# Reshaping an antibody's interface with human PPT2

The target was human lysosomal thioesterase PPT2: SYKPVIVVHGLFDSSYSFRHLLEYINETHPGTVVTVLDLFDGRESLRPLWEQVQGFREAVVPIMAKAPQGVHLICYSQGGLVCRALLSVMDDHNVDSFISLSSPQMGQYGDTDYLKWLFPTSMRSNLYRICYSPWGQEFSICNYWHDPHHDDLYLNASSFLALINGERDHPNATVWRKNFLRVGHLVLIGGPDDGVITPWQSSFFGFYDANETVLEMEEQLVYLRDSFGLKTLLARGAIVRCPMAGISHTAWHSNRTLYETCIEPWLS

The starting binder was an antibody Fv: VH: QVQLVQSGAEVKKPGSSVKVSCKASGGTFSNYAISWVRQAPGQGLEYLGYIIPEYGTANYNEKFKGRVTITADKSTSTAYMELSSLRSEDTAVYYCARGSKWYDSTPYYMDVWGQGTMVTVSS VL: DVVMTQSPLSLPVTLGQPASISCRSSQSLVHSDGNTYLYWFQQRPGQSPRRLIYKVSNRDSGVPDRFSGSGSGTDFTLKISRVEAEDVGVYYCMQGTYWPPTFGQGTKLEIK

Predicted structure:
Amino acid sequence: SYKPVIVVHGLFDSSYSFRHLLEYINETHPGTVVTVLDLFDGRESLRPLWEQVQGFREAVVPIMAKAPQGVHLICYSQGGLVCRALLSVMDDHNVDSFISLSSPQMGQYGDTDYLKWLFPTSMRSNLYRICYSPWGQEFSICNYWHDPHHDDLYLNASSFLALINGERDHPNATVWRKNFLRVGHLVLIGGPDDGVITPWQSSFFGFYDANETVLEMEEQLVYLRDSFGLKTLLARGAIVRCPMAGISHTAWHSNRTLYETCIEPWLS
Amino acid sequence: QVQLVQSGAEVKKPGSSVKVSCKASGGTFSNYAISWVRQAPGQGLEYLGYIIPEYGTANYNEKFKGRVTITADKSTSTAYMELSSLRSEDTAVYYCARGSKWYDSTPYYMDVWGQGTMVTVSS
Amino acid sequence: DVVMTQSPLSLPVTLGQPASISCRSSQSLVHSDGNTYLYWFQQRPGQSPRRLIYKVSNRDSGVPDRFSGSGSGTDFTLKISRVEAEDVGVYYCMQGTYWPPTFGQGTKLEIK
Repeated sequence: SYKPVIVVHGLFDSSYSFRHLLEYINETHPGTVVTVLDLFDGRESLRPLWEQVQGFREAVVPIMAKAPQGVHLICYSQGGLVCRALLSVMDDHNVDSFISLSSPQMGQYGDTDYLKWLFPTSMRSNLYRICYSPWGQEFSICNYWHDPHHDDLYLNASSFLALINGERDHPNATVWRKNFLRVGHLVLIGGPDDGVITPWQSSFFGFYDANETVLEMEEQLVYLRDSFGLKTLLARGAIVRCPMAGISHTAWHSNRTLYETCIEPWLS
Repeated sequence: QVQLVQSGAEVKKPGSSVKVSCKASGGTFSNYAISWVRQAPGQGLEYLGYIIPEYGTANYNEKFKGRVTITADKSTSTAYMELSSLRSEDTAVYYCARGSKWYDSTPYYMDVWGQGTMVTVSS
Repeated sequence: DVVMTQSPLSLPVTLGQPASISCRSSQSLVHSDGNTYLYWFQQRPGQSPRRLIYKVSNRDSGVPDRFSGSGSGTDFTLKISRVEAEDVGVYYCMQGTYWPPTFGQGTKLEIK
């Protein structure tokens, strides 16, 4: 039988968005128990990410307990950051495949409709003024905002991303790294036609330098220092990269070719 | 500088398949997008799809999905495009082109082109 | 798919005179990263396409400075300041912002 699958949604999202993904899993892996967590839906997805991590942790514990052989995580967009933090804070997780579906793993530096809705006069060049304040850090979007032109502010103000990446000292960093390294596979999915994640390479732990040139995962300081285990996972052969062009941000969980190529092989 | 050399011209009957090769030399291959574009006689250019050989990930223009398969062999630095269920409308010159590295910008830069392969479909 | 419309489709030009080719897209080509992925290709008779211009206005290596690209949003232009005999061929614009990449119909440049 197949390991259970837990699905974690993204910003302004809900469990209904994953109905096509559920169909694909049922077709290729019949009998798989799939749970799409229905927490922090819609506007609740704007709550601080640490609050969301705590809530999702409480939801996954009984599922993992019923499956001692392990579970898989499929985590979409903002949900991929929730899941990565979850794997760091849980010393007893039993996740085999962590499938990160177009998630802003190294942060976001792009204008979006929801940012304009939330902060109408903002642009990516000035959003650091809002996001790198205590008030701004109460919004999930700001928890992973990463302005490459104000890195000092990012490093000092980020209440979430700088911590889970090991970019700022934290007493639990060593334990978080140990816990994250318990994952069997880290499957990174994204592509250039996403349209929302900026740079789209953030889904592969790439990000801008100060000149807005994208540096790959292997060029990032957090990789080179192995701050939370990326270098160790890559050396172990546990990181799978699955870039696919031609898929927009809202289509990652409803594209059959993407599922068959990038997701299906990891749902053992 | 990289060069792309394609296989020779082919004459095919309707309903059959053709497989065109594209061999890279003088540069890196595996972490670039390799695109396929065709041009019917006297007509414009039409994008078929791409592959990133390092990861084996490919995607296709919806117009050709189900009939086109793009693959690559990293050991020989060669990409392949196979078109099945050929029709007379598939008569065209087929080009391969190297795009940007998968992690730079979009993979569609197509800065280096192969010489083209004429495929004629006639009964 | 994004539709790319070129004008004119046929462009007879006297040697030494300027030429201008227009390309219009059915929607804005500005990517979420702020770049505009608009390209120009030249195809001389009997040859493969050759990229001239990438990202609206950047000339490729080896492309003469008489070629220039400009434009924004949905409207783009390729200019040749003084047409030479070697410029004969078909010119295509292409967008790479949205999947799939799409080309204009082509503009055939001929010497009068």

Every structure and every effect on binding described here was computed, not measured. Antibody residues carry the prefix H: for the heavy chain or L: for the light chain, and unprefixed residues belong to PPT2. Numbering is sequential along each chain and follows no antibody scheme.

In the starting model, CDR-H2 lay along the target's strand and loop from Arg241 to Ala245. CDR-H3 reached the helical residues Trp200, Gln201 and Phe204, as well as nearby Glu216, while the light chain met the loop around Pro192 and Asp193. Each round applied mutations to the best design so far, called the incumbent, and was judged against it.

## CDR-H3, CDR-H2 and the surface from Gln201 to Pro243

Round 1 changed H:serine 100 to arginine, H:lysine 101 to serine and H:tyrosine 103 to phenylalanine. Only H:Tyr103 had made steady contact, packing against Glu216 and hydrogen bonding through its backbone to Gln201. In silico, the combination was expected to lower affinity sharply. The variant could not be placed reliably on the target, so contacts did not explain the loss. Moving a positive charge along the loop may have disturbed its shape.

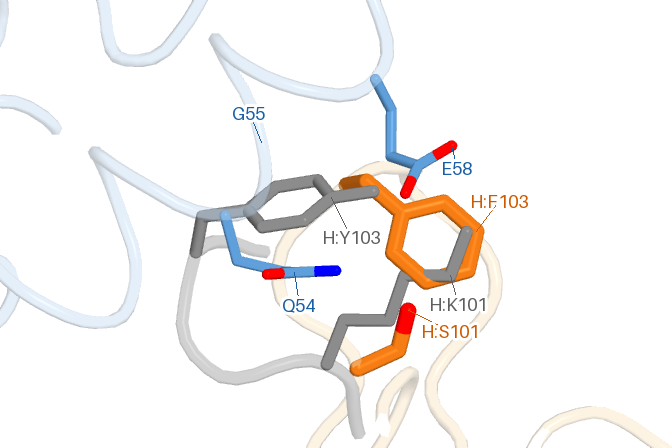
H:tyrosine 103 to phenylalanine and H:lysine 101 to serine, with the old binder laid onto the new pose, old side chains in gray, new ones in orange and target residues Gln54, Gly55 and Glu58 in blue. The close-ups each come from a single predicted structure, whose polar contacts are dashed; the text goes by what most predictions agree on, which may be fewer bonds.

Round 2 paired H:threonine 57 to isoleucine with H:tyrosine 103 to phenylalanine. H:Thr57 had rested on Cys242 and Pro243 and hydrogen bonded to the Pro243 backbone. The variant's predicted affinity decreased greatly, and its position on the target was uncertain. Isoleucine is branched like threonine but has no hydroxyl, so losing that hydrogen bond was a plausible cause, though the mutation was never tested alone.

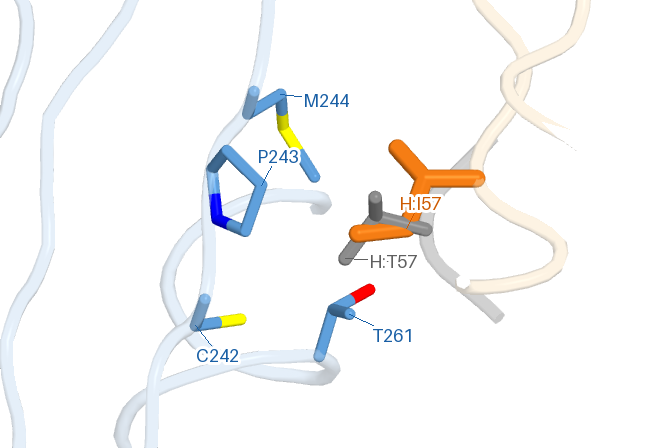
H:threonine 57 to isoleucine, shown with Cys242, Pro243, Met244 and Thr261.

Round 3 changed only H:tyrosine 103 to leucine, replacing the ring that lay against Glu216. With leucine, the modelled binder probably held the target less firmly. H:Leu103 kept the backbone bond to Gln201 but leaned on Trp200 and Phe204 instead. H:Asp104 came close to the likewise negative Glu216, and H:Ile52 lost its contact with Pro243. Charge repulsion and poorer seating may have outweighed the new hydrophobic contacts.

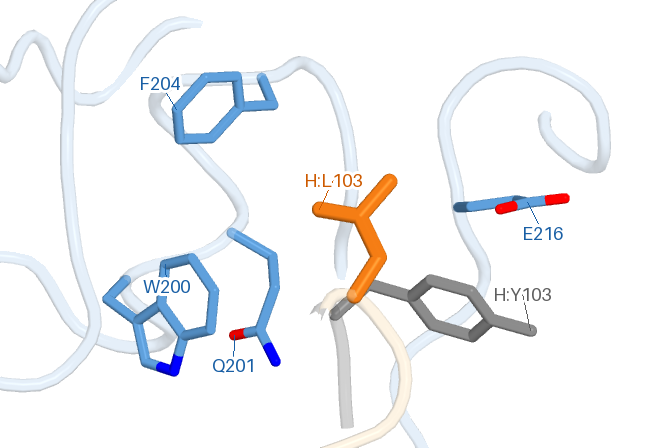
H:tyrosine 103 to leucine, shown with Trp200, Gln201, Phe204 and Glu216.

Round 4 combined H:tyrosine 103 to phenylalanine with H:aspartate 104 to glycine. Both original residues had bonded to Gln201 through their backbones. The predicted outcome was a large loss of affinity, leaving the starting design as the incumbent. H:Phe103 lay against Phe204 and Glu216, H:Gly104 only grazed Gln201, and neither kept its hydrogen bond. Glycine allows a backbone unusual freedom and may have loosened the loop.

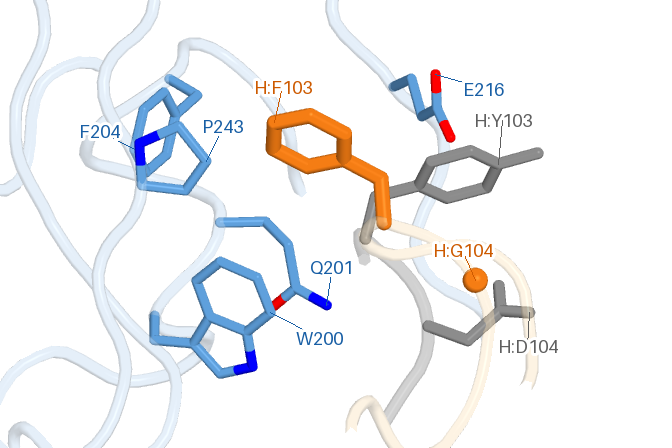
H:tyrosine 103 to phenylalanine and H:aspartate 104 to glycine, shown with Trp200, Gln201, Phe204, Glu216 and Pro243.

## The loops facing Asp193, Glu216 and Ala245

Round 5 changed H:alanine 33 to tyrosine, H:tyrosine 103 to phenylalanine, L:histidine 31 to arginine and L:aspartate 33 to serine. H:Ala33 had made no steady contact, and H:Tyr103 had engaged Gln201 and Glu216. L:His31 had bonded to the Pro192 backbone, while L:Asp33 had brushed Arg124, Thr198 and Tyr208. The mutations yielded a binder predicted to grip the target far more firmly, and it became the incumbent.

H:Tyr33 now covered Ala245, and H:Phe103 packed against Gln201 and Glu216 with its backbone bond intact. L:Arg31 kept the bond to Pro192 and added a salt bridge to Asp193, a natural partner for its long, positive side chain. The L:Ser33 backbone bonded to Arg124. Neighboring L:Ser32 left Gly195 to touch Gly110 and bond to Asp111 and Thr198, while L:Trp99 lost contact with Ala245.

The added packing and charge pairing plausibly helped, but no single mutation could be credited. Phenylalanine at H:103 was evidently tolerated here, which cast suspicion on its partners in the earlier rounds.

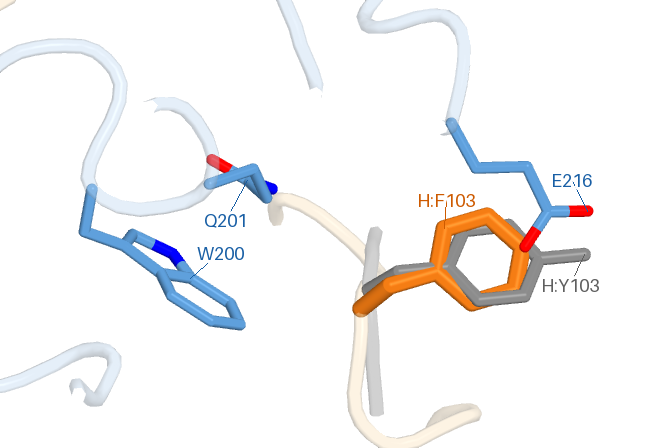
H:tyrosine 103 to phenylalanine, shown with Trp200, Gln201 and Glu216.

Round 6 changed H:glycine 99 to threonine, H:lysine 101 to arginine and H:valine 112 to isoleucine. None of these had touched the target consistently. In silico, the set raised affinity slightly, and it was carried forward. H:Arg101 formed a salt bridge with Glu216, and L:Ser32 settled against Thr198, while H:Thr99 and H:Ile112 made no lasting contact. The gain could have come from the new contacts or from an indirect effect on loop shape.

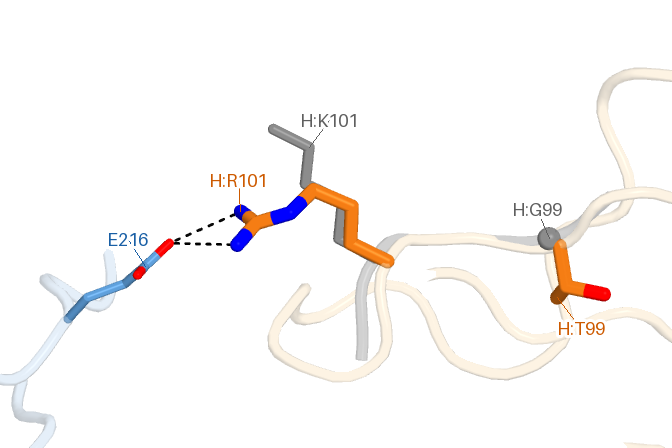
H:lysine 101 to arginine and H:glycine 99 to threonine, shown with Glu216.

## CDR-L1 and the flank of CDR-H3

Round 7 changed L:serine 32 to tyrosine. The serine had nestled against Gly110 and Thr198, with a hydrogen bond to Thr198 and a backbone-to-backbone bond to Asp111. The variant's computed affinity decreased, and the serine stayed. L:Tyr32 lay along Gly110, Asp111 and Thr112 and bonded to their backbones, and H:Thr57 gained contact with Cys242 and Thr261. However, L:Ser33 lost its bond to Arg124, and L:Trp99 came away from Asp193. The bulky ring seemed to make its own contacts at the expense of its neighbors'.

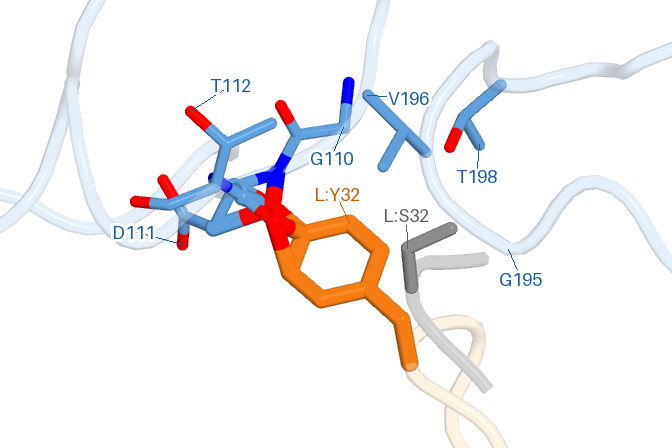
L:serine 32 to tyrosine, shown with Gly110, Asp111, Thr112, Gly195, Val196 and Thr198.

Round 8 changed H:threonine 106 to leucine, H:tyrosine 109 to alanine and L:serine 33 to aspartate. Only L:Ser33 had made steady contact, through its backbone bond to Arg124. With these mutations, the binder was predicted to hold the target about as firmly, and the incumbent stood. L:Asp33 kept the bond, which needed no serine hydroxyl, though L:Ser32 lost touch with Gly110. The new heavy-chain residues still did not engage the target, which probably explained their tolerance.

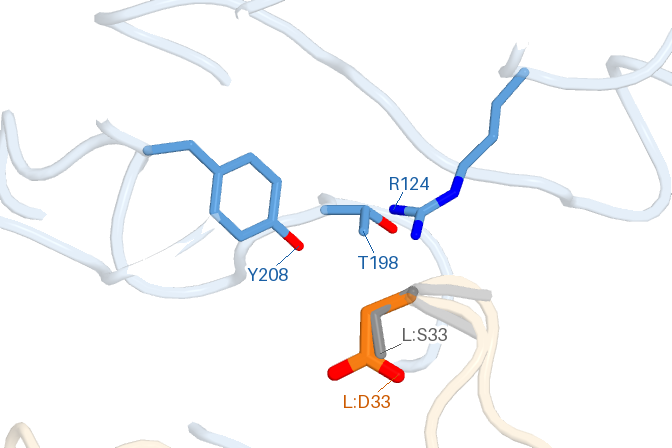
L:serine 33 to aspartate, shown with Arg124, Thr198 and Tyr208.

## Polar heavy-chain contacts with Ala245 and Glu216

Round 9 changed H:asparagine 59 to threonine. The asparagine had hydrogen bonded to the Ala245 backbone. The predicted outcome was a severe loss of affinity, and no dependable bound arrangement emerged. Because the mutation stood alone, the loss could be assigned to this position. Threonine's shorter, branched side chain probably could not reach the backbone as the amide had.

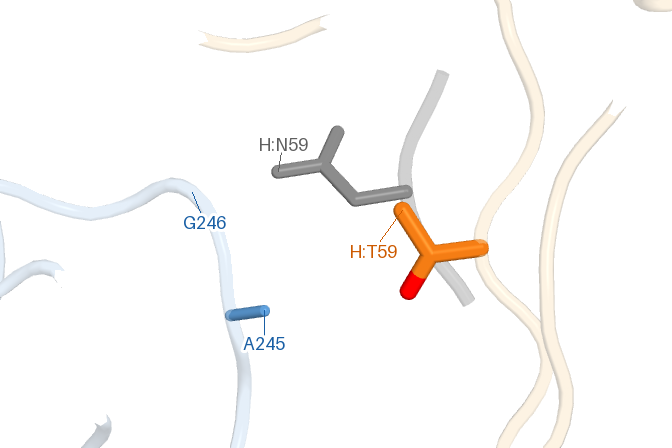
H:asparagine 59 to threonine, shown with Ala245 and Gly246.

Round 10 returned H:arginine 101 to lysine, replacing the salt-bridge partner of Glu216. This yielded a binder expected to grip the target about as firmly as the incumbent, which kept its arginine. H:Lys101 made no steady contact, while H:Tyr108 gained packing against Ala245. The bridge apparently added little, perhaps because pairing surface charges barely repays the cost of removing their water.

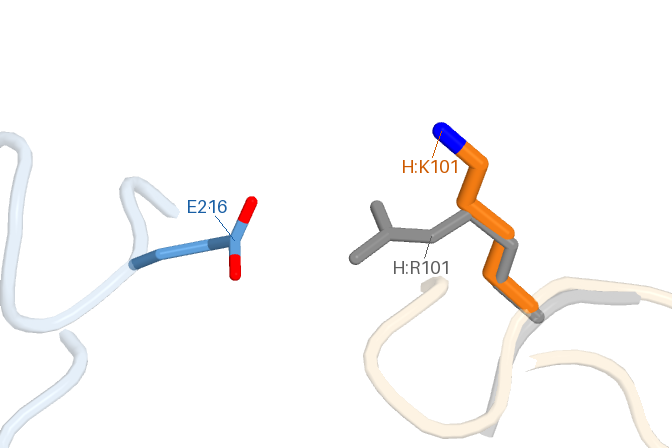
H:arginine 101 to lysine, shown with Glu216.

## CDR-H3 and the light-chain loops

Round 11 changed H:isoleucine 112 to valine and L:serine 33 to aspartate, restoring both starting residues. H:Ile112 had lacked any steady contact, and L:Ser33 had bonded to Arg124 through its backbone. In silico, the pair raised affinity slightly, giving a new incumbent. H:Val112 remained uninvolved and L:Asp33 made the same bond, so the contacts did not explain the gain. Attraction between the aspartate and Arg124 was possible, but the same mutation had brought no net benefit with different partners in round 8.

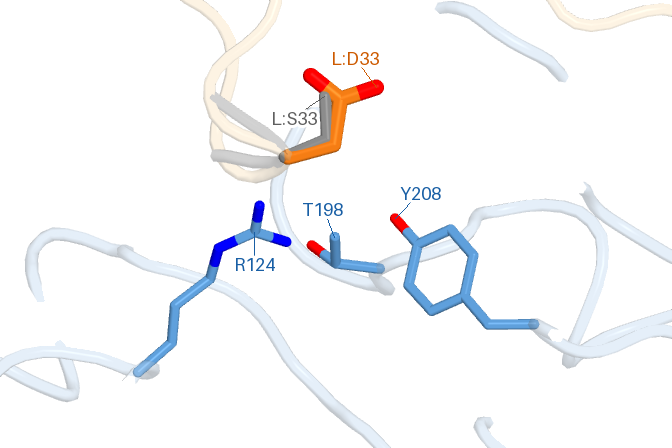
L:serine 33 to aspartate, shown with target residues Arg124, Thr198 and Tyr208.

Round 12 changed H:phenylalanine 103 to asparagine and L:glycine 96 to asparagine. In this incumbent, H:Phe103 had bonded to Gln201 and spread across Gln201, Val214, Leu215 and Glu216, while L:Gly96 had just skimmed Asp193. The variant's predicted affinity fell steeply, and the model found no trustworthy placement for it. A small polar amide may have been a poor substitute for the ring, or a side chain at L:96 may have crowded Asp193. The round could not separate these explanations.

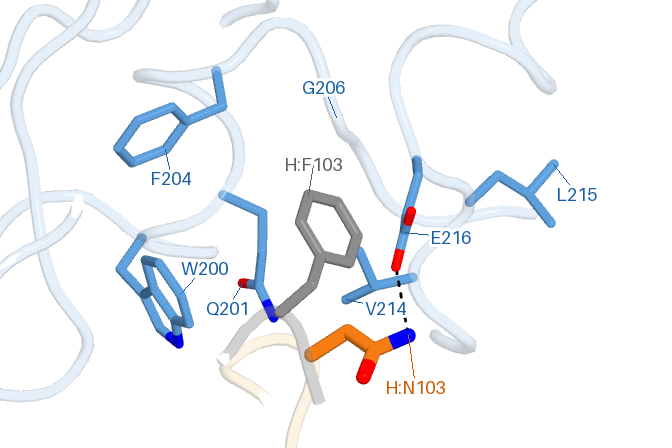
H:phenylalanine 103 to asparagine, shown with Trp200, Gln201, Phe204, Gly206, Val214, Leu215 and Glu216.

Round 13 changed L:aspartate 33 to leucine, at the position whose backbone had bonded to Arg124. With leucine, the modelled binder held the target less firmly and was set aside. L:Leu33 rested against Arg124 and Thr198 without that bond, and L:Ser32 lost its bonds to Asp111 and Thr198, along with its packing against the latter. The hydrophobic side chain appeared to displace its neighbor from a useful polar network.

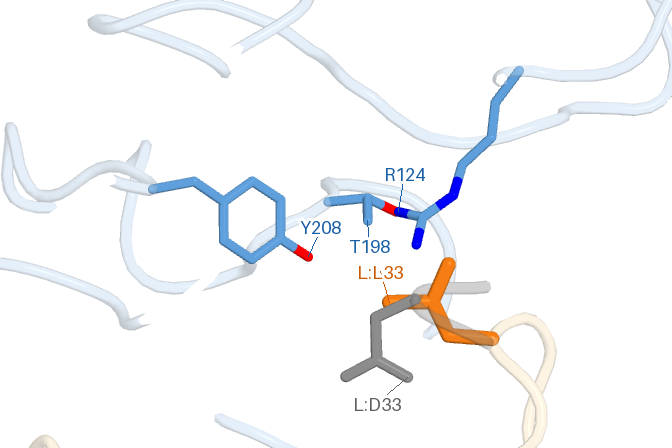
L:aspartate 33 to leucine, shown with Arg124, Thr198 and Tyr208.

Round 14 changed H:threonine 99 to glycine, H:arginine 101 to lysine and H:tyrosine 109 to glycine. Only H:Arg101 had engaged the target, by pairing with Glu216. The predicted outcome was a slight loss of affinity, so the incumbent remained. None of the new residues made steady contact. Since lysine alone had been neutral in round 10, added flexibility from the glycines was the likelier cause.

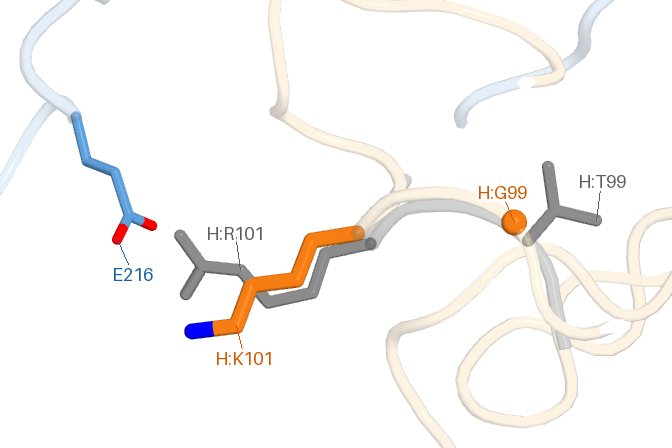
H:arginine 101 to lysine and H:threonine 99 to glycine, shown with Glu216.

## The whole interface

The best design was the one from round 11: VH: QVQLVQSGAEVKKPGSSVKVSCKASGGTFSNYYISWVRQAPGQGLEYLGYIIPEYGTANYNEKFKGRVTITADKSTSTAYMELSSLRSEDTAVYYCARTSRWFDSTPYYMDVWGQGTMVTVSS VL: DVVMTQSPLSLPVTLGQPASISCRSSQSLVRSDGNTYLYWFQQRPGQSPRRLIYKVSNRDSGVPDRFSGSGSGTDFTLKISRVEAEDVGVYYCMQGTYWPPTFGQGTKLEIK

It carried H:alanine 33 to tyrosine, H:glycine 99 to threonine, H:lysine 101 to arginine, H:tyrosine 103 to phenylalanine and L:histidine 31 to arginine. Its interface was modelled with confidence, and its predicted binding was far better than that of the starting design.

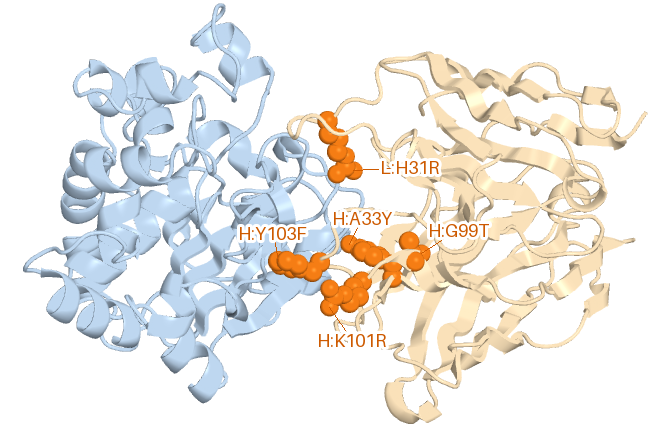
The whole final complex, with the target in pale blue, the binder in pale orange and side chains that differ from the start as orange spheres.

Along Arg241 to Ala245, the predictions favored polar side chains able to reach the target's backbone, namely H:Tyr50, H:Thr57 and, most clearly, H:Asn59. H:Tyr33, H:Ile52 and H:Tyr55 supplied the surrounding packing. Around Gln201, they favored aromatic residues, with H:Trp102 against Trp200 and Phe204 and H:Phe103 against Val214 to Glu216, together with hydrogen bonds to Gln201 itself. Either arginine or lysine served at H:101.

At Asp193, the favored design offered positive L:Arg31, supported by H:Tyr108 and L:Trp99, though their separate contributions were untested. Beside these, the predictions preferred small polar residues: serine at L:32 and aspartate or serine at L:33. They argued against bulky or hydrophobic replacements at those positions and against threonine at H:59. Less certainly, because the mutations came in combinations, they also argued against removing the H:57 hydroxyl, putting a small polar residue at H:103 or adding glycines to CDR-H3.